The target is a TPM domain-containing protein from Bdellovibrionota.

Target sequence: MRSPKVEGASEEHEPTPILRALRFVAKKSTGEVRVHVSRDRFEKDPMGTALRLFEEFGMTRTTDRNAVLVYLNRATRRFAVIADEGVHRAVGQKYWDGLAANFSEDLRGTHFENAIALLVFSVGTTLAKKFPRD

Starting nanobody, numbered sequentially along its chain: QVQLVESGGGLVQAGGSLRLSCAASGRTVRRFSMGWFRQAPGKEREFVAVVYGSDGSTDYAHSVKGRFTISRDNAKNTVYLQMNSLKPEDTAVYYCAVFGVMLTISTEDYWGQGTQVTVSS

Folding the sequences together gives this model.
Amino acid sequence: MRSPKVEGASEEHEPTPILRALRFVAKKSTGEVRVHVSRDRFEKDPMGTALRLFEEFGMTRTTDRNAVLVYLNRATRRFAVIADEGVHRAVGQKYWDGLAANFSEDLRGTHFENAIALLVFSVGTTLAKKFPRD
Amino acid sequence: QVQLVESGGGLVQAGGSLRLSCAASGRTVRRFSMGWFRQAPGKEREFVAVVYGSDGSTDYAHSVKGRFTISRDNAKNTVYLQMNSLKPEDTAVYYCAVFGVMLTISTEDYWGQGTQVTVSS
């Protein structure tokens, strides 16, 4: 059983919206979603950092190559989403374009943690359809 | 930590060939899928080709199937696009990319600088 995690993490006594979304994914899909939050003010390359973390966390080792990393640097206000090739094969590039547009709109309309939770839930819904847990 | 550098573009007559290269710095990209997009003036960026990290299988846009071949040299951390039977419609800036990545909301896109391919009739 995969445990939901928020790397870099929350100090709350109750489930945050992000943690609730991660638990939904773990319950409904064989895919993994991780959220990693950094506060490194000196980081210049969020995608490079996210790619490195994806490998260091062993996220390419899922059976269906279906892990997703959501990386956020709060200090620089940049983020990256890394999806393994199994997800890309299942959804294609247009899916990512739509996800990015919705996330951009959500960031303008709500608190950033809620926007990330919506992003994780959207990815999770797709993973549940493409890679259901039986 | 990851830089993508495209090269090999240029001017070529229709029916000719070019080979593009994309050198990636950083050992973390070896297991990722990589590929090419292109953008002609006034048009949206479009997918061209991908080589998957897991098994080296490939996929192509319909408009380039049979004419373009993508390949990968993991020892050199480099992806190649062999473009044969070029048509004026292939004229575009070609960008190397890591697939499955949604770039940040900020104005920075994670692409290489691109390489211009111009096909004259």

All structures and effects on binding described here come from a prediction model, not from laboratory measurements.

The first variant is R31->T + S54->N. The binder's R31, in CDR1, rests against target T60 and makes a backbone hydrogen bond to R65, while S54, in CDR2, hydrogen bonds to target E85. The calculation disfavors the pair relative to the starting design. It yields no reliable binding pose, so the cost cannot be traced to either edit.

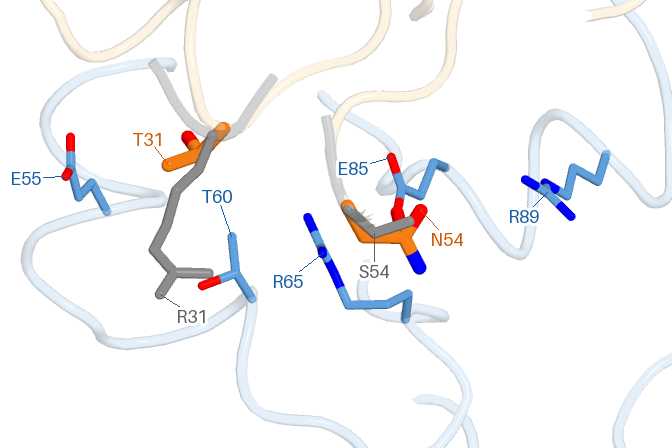
R31->T and S54->N near target T60, R65 and E85, with old side chains gray, new ones orange and target residues blue. These views use one predicted model apiece and draw its polar contacts as dashes; the text follows the consensus of the predictions, so the two can differ.

F32->I + Y52->D replaces two aromatics: F32 lies against target L51 and F54, and Y52 against target E85 and R89. This variant is also disfavored, with no dependable pose. Losing the rings may cost packing, and aspartate could repel the target's E85.

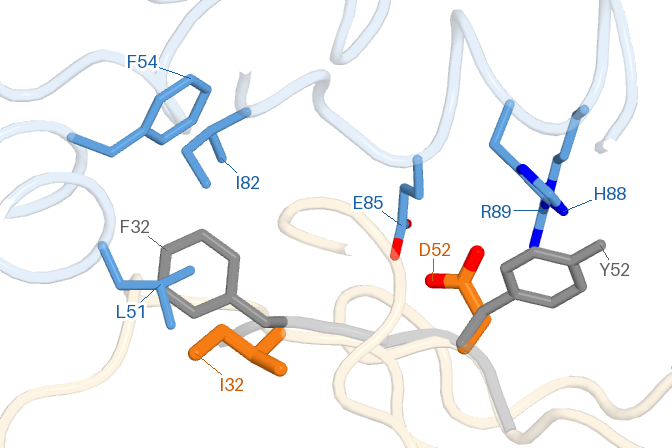
F32->I and Y52->D, overlaid on the earlier pose, near target L51, F54, E85 and R89.

F32->L + S54->N revisits the ring on target L51 and F54 and the serine bonded to target E85. Again the calculation prefers the starting design. The variant cannot be placed with confidence, and although both positions have now appeared in two setbacks, neither has been changed alone.

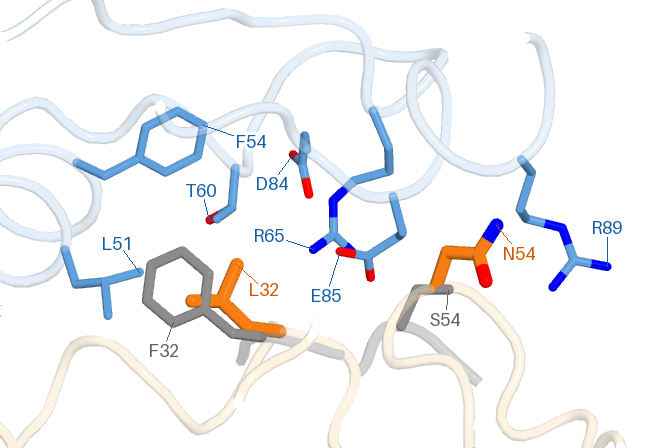
F32->L and S54->N beside target L51, F54 and E85.

Y52->R + Y110->G removes the tyrosine on target E85 and R89, along with a CDR3 tyrosine that leans on target M47. The result is disfavored, and its pose is uncertain. Arginine might suit the target's acidic E85, but it would also sit near the positive R89, and glycine leaves no side chain to pack.

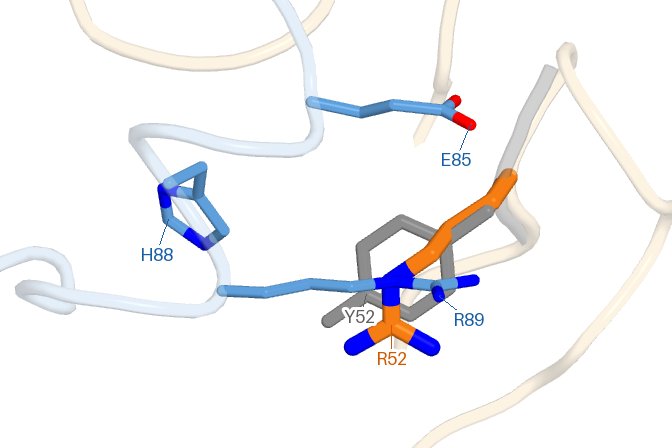
Y52->R, overlaid on the earlier pose, with target E85, H88 and R89.

I105->R changes a CDR3 residue that only grazes target F79 and S104. The calculation favors it, making this variant the current lead. The new arginine sits near the like-charged target R78, so its own contacts do not explain the gain. A salt bridge that appears elsewhere, between binder R27 and target E55, may contribute.

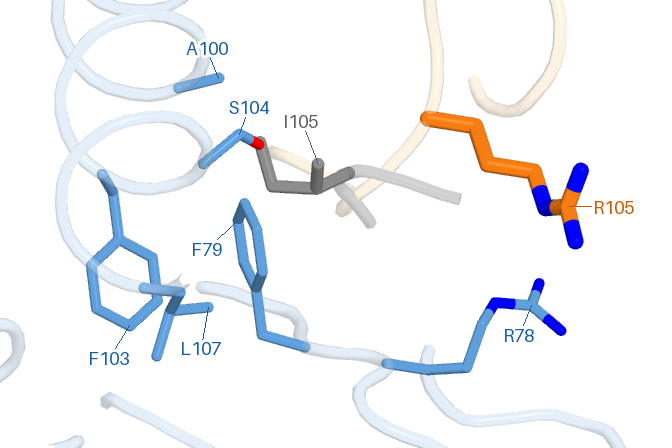
I105->R near target R78, F79 and S104.

On that background comes Y52->L + G53->S + F99->Q + L103->K. Y52 covers target E85 and R89, G53 bonds to that glutamate through its backbone, and in CDR3, F99 meets target H88 and L103 target A80. This combination is strongly disfavored. No trustworthy pose emerges, perhaps because too much packing is disturbed at once.

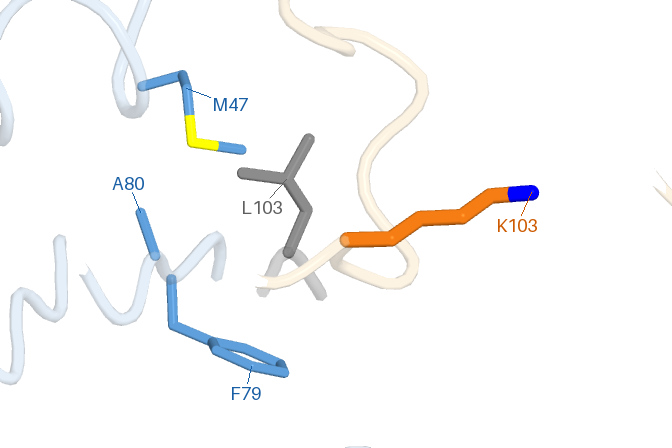
L103->K with target M47, F79 and A80.

Next is G53->L + F99->M + M102->I + Y110->F. G53 and F99 contact target E85 and H88 as before, and Y110 now just brushes target Q93. M102 nestles among target F79, V81, W96, L99 and A100, pairing its backbone with V81. Favored by the calculation, all four edits join the current lead.

L53 keeps the backbone bond, M99 still meets target H88, and F110 settles on target M47, but I102 only skims target A80 and V81. Elsewhere, binder R31 replaces R27 in the salt bridge to target E55, Y52 gains a hydrogen bond to target H88, and framework F47 reaches target Q93. These gains may outweigh the losses, though no single edit can take the credit.

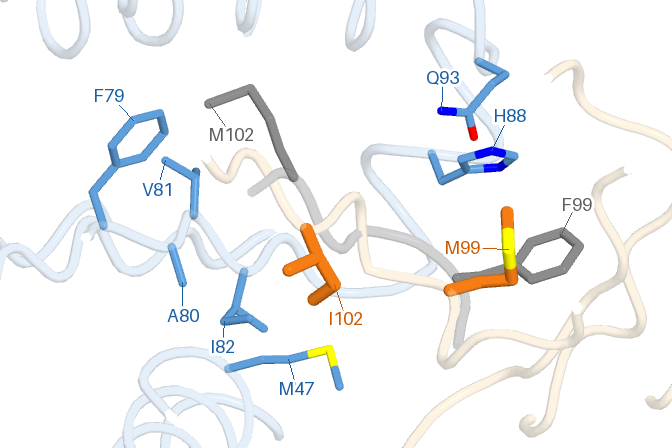
M102->I and F99->M among target F79, A80, V81 and H88.

S33->N alters a CDR1 serine that hydrogen bonds to target E85. This one edit is heavily disfavored by the calculation. There is no reliable pose to inspect, but a likely reading is that the short hydroxyl fits against the glutamate where a longer amide cannot.

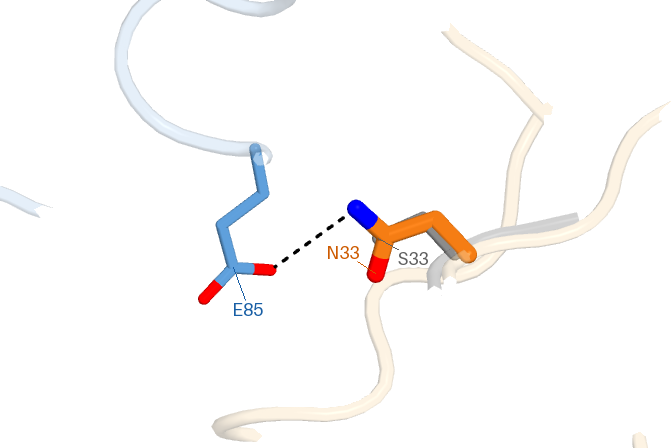
S33->N beside target E85.

Y52->M + V98->F + L103->I + D109->S spans two loops. Y52 contacts target E85, H88 and R89, V98 sits on target L51, L103 lightly touches target F79 and A80, and D109 forms a salt bridge with target R78. The calculation strongly disfavors the set and finds no convincing pose. Lost polar bonds at 52 and 109, or crowding at 98, are plausible causes.

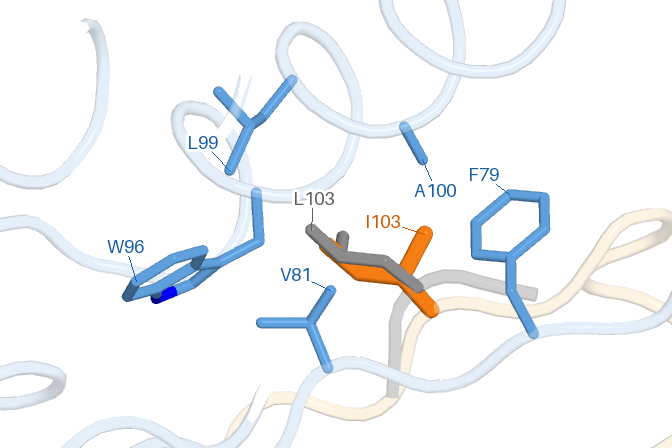
L103->I with target F79, V81 and W96.

V101->L enlarges a CDR3 side chain in glancing contact with target V81, I82 and W96. It is disfavored against the current lead. Leucine does pack against target M47 and I82, but binder F47 loses its packing with target Q93, and Y52 with target H88. The extra bulk may shift how the binder sits.

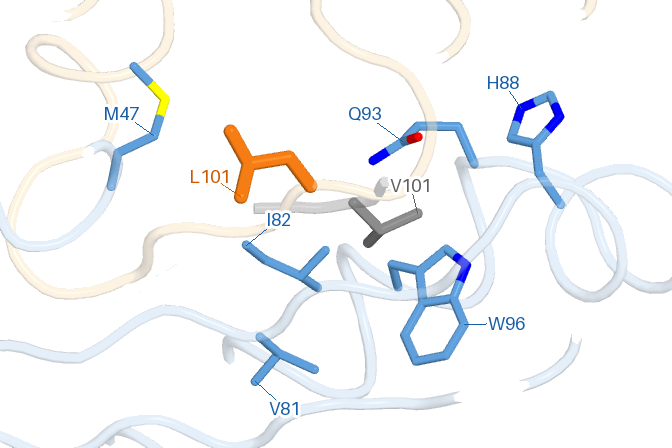
V101->L among target M47, V81, I82 and W96.

In S57->N + L103->F, the serine being replaced hydrogen bonds to target R89, and the leucine hardly reaches target F79 and A80. The calculation disfavors this pair too. F103 spreads across target P46, M47, F79 and A80, while N57 has no stable partner. The added packing may not repay the lost hydrogen bond, or the ring may itself be a poor fit.

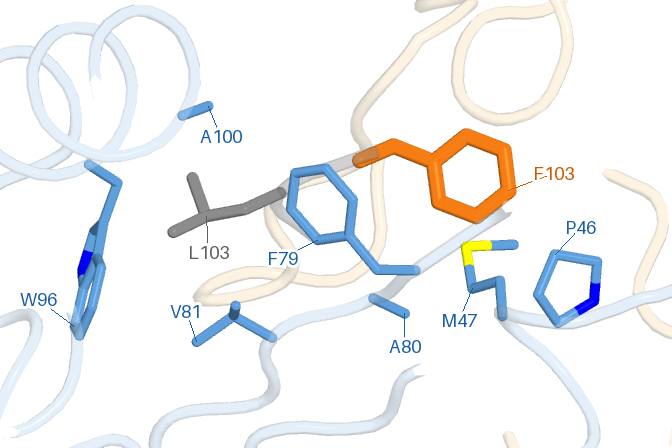
L103->F near target P46, M47, F79 and A80.

L53->V + T104->D edits a residue whose backbone bonds to target E85 and one that rests on target F79. This variant is favored and becomes the current lead. V53 retains its bond, and D104 both packs against target F79 and pairs with its backbone. Firmer pairing along that strand, with a negative charge near target R78, could explain the gain. The packing with target Q93 and H88 lost in the previous two variants disappears here too, so that loss alone is unlikely to explain their results.

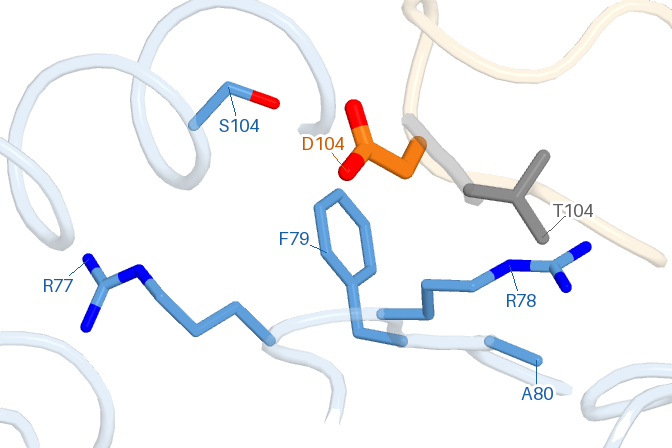
T104->D alongside target R77, R78 and F79.

S33->N + D109->W changes the serine bonded to target E85 and the aspartate paired with target R78. The calculation disfavors it by a wide margin. N33 scarcely reaches target E85, W109 only grazes target M47, and binder V53 and S54 lose their backbone bonds to the glutamate. Since S33->N was costly alone, it may be unsettling this whole cluster; the cost of the lost salt bridge cannot be separated out.

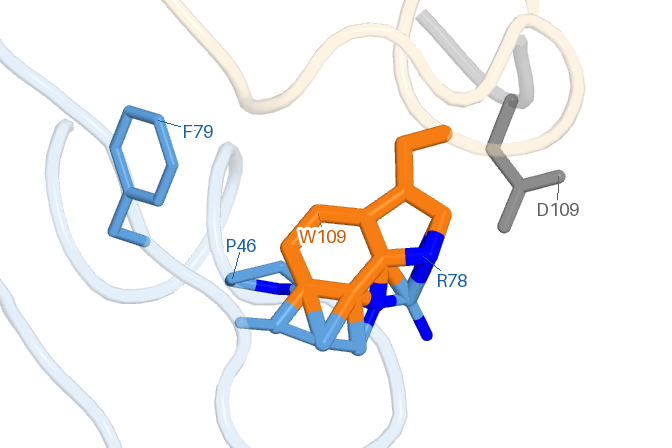
D109->W near target P46, R78 and F79.

D55->W + I102->M replaces an aspartate salt-bridged to target R89 and an isoleucine that now packs against target V81, W96 and A100, with a backbone bond to V81. The outcome is disfavored. Methionine keeps those contacts and adds target F79, L99 and L119, but W55 finds no lasting contact. Losing the charge pair is a plausible cause, although neither edit is isolated.

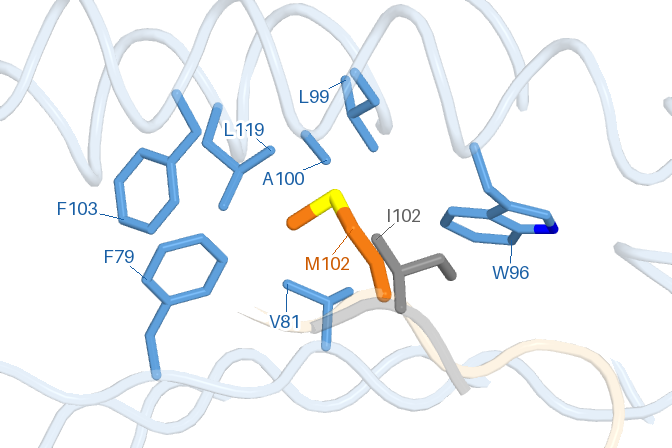
I102->M among target F79, V81, W96, L99, A100 and L119.

V53->S + L103->S puts serines in place of the valine backbone-bonded to target E85 and the leucine now lying on target M47 and A80. The calculation favors the variant, and both edits enter the current lead. S53 keeps the backbone bond and adds a side-chain hydrogen bond to target E85, while S103 still touches target M47. In the framework, Q1 gains a hydrogen bond to target D45, and R45 a salt bridge to target D97. Another hydroxyl at the glutamate is an appealing explanation, though either edit could be responsible.

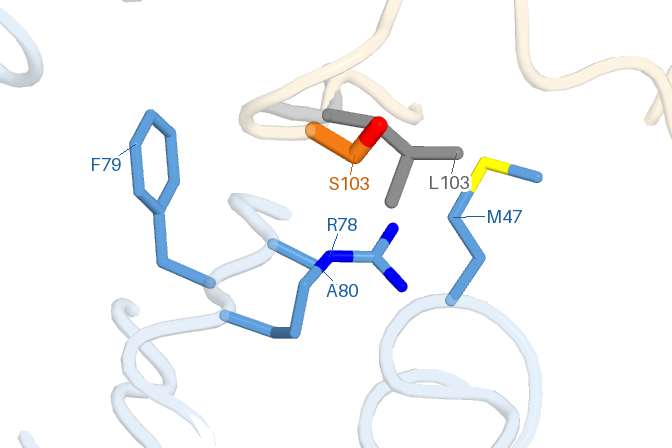
L103->S with target M47, R78, F79 and A80.

Y52->Q + V98->W + V101->Y + S103->W removes the tyrosine at target E85, H88 and R89. It also enlarges V98, on target L51, V101, on target M47 and I82, and S103, also on target M47. This variant is sharply disfavored by the calculation. No credible pose results; the new rings may overcrowd CDR3, and the tyrosine may be missed.

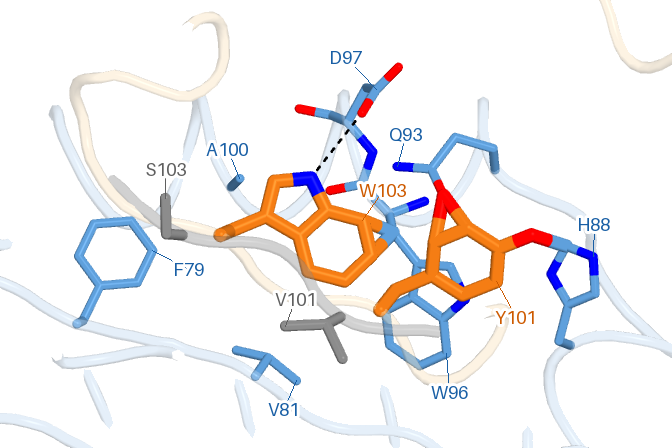
V101->Y and S103->W near target F79, V81, H88 and W96.

The best design overall is strongly favored over the start and has a confidently predicted interface. It carries G53->S + F99->M + M102->I + L103->S + T104->D + I105->R + Y110->F.

Its sequence: QVQLVESGGGLVQAGGSLRLSCAASGRTVRRFSMGWFRQAPGKEREFVAVVYSSDGSTDYAHSVKGRFTISRDNAKNTVYLQMNSLKPEDTAVYYCAVMGVISDRSTEDFWGQGTQVTVSS

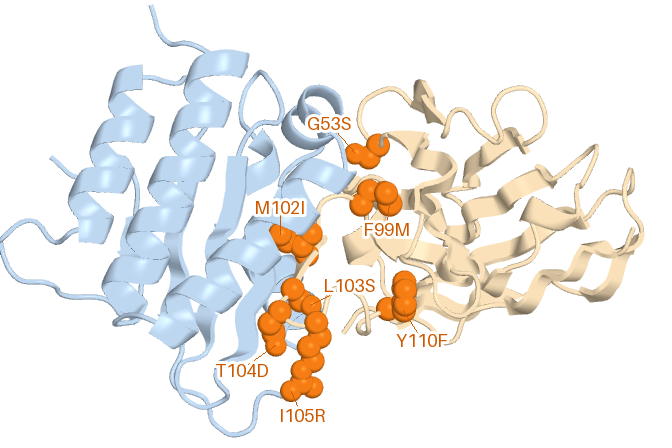
The whole final complex, with the target pale blue, the binder pale orange and side chains that differ from the start as orange spheres.

Against this target, the predictions favor a binder that surrounds target E85 with small hydrogen bond donors, here serines at 33, 53 and 54. The clearest warning is against asparagine at 33, whereas 53 accepts several side chains, probably because it bonds through its backbone. Nearby, binder Y52, D55 and S57 engage target R89 with a ring, a negative charge and a hydroxyl. Every variant replacing one of them is disfavored, though always alongside other edits.

In CDR3, the predictions favor backbone pairing from binder 100, 102 and 104 to the target strand at A83, V81 and F79. That goes with a hydrophobic side chain at 102, compact valines at 98 and 101, and aspartates at 104 and 109 facing target R78. Arginine at 105 is favored on its own, for unclear reasons. Binder F32 and framework W111 add aromatic cover around target L51.

The changes to avoid, as modelled, are giving up those polar partners and adding bulk at binder 98, 101 or 103. Several variants gain hydrophobic contacts and are still disfavored, so more packing alone is a poor guide to predicted binding here.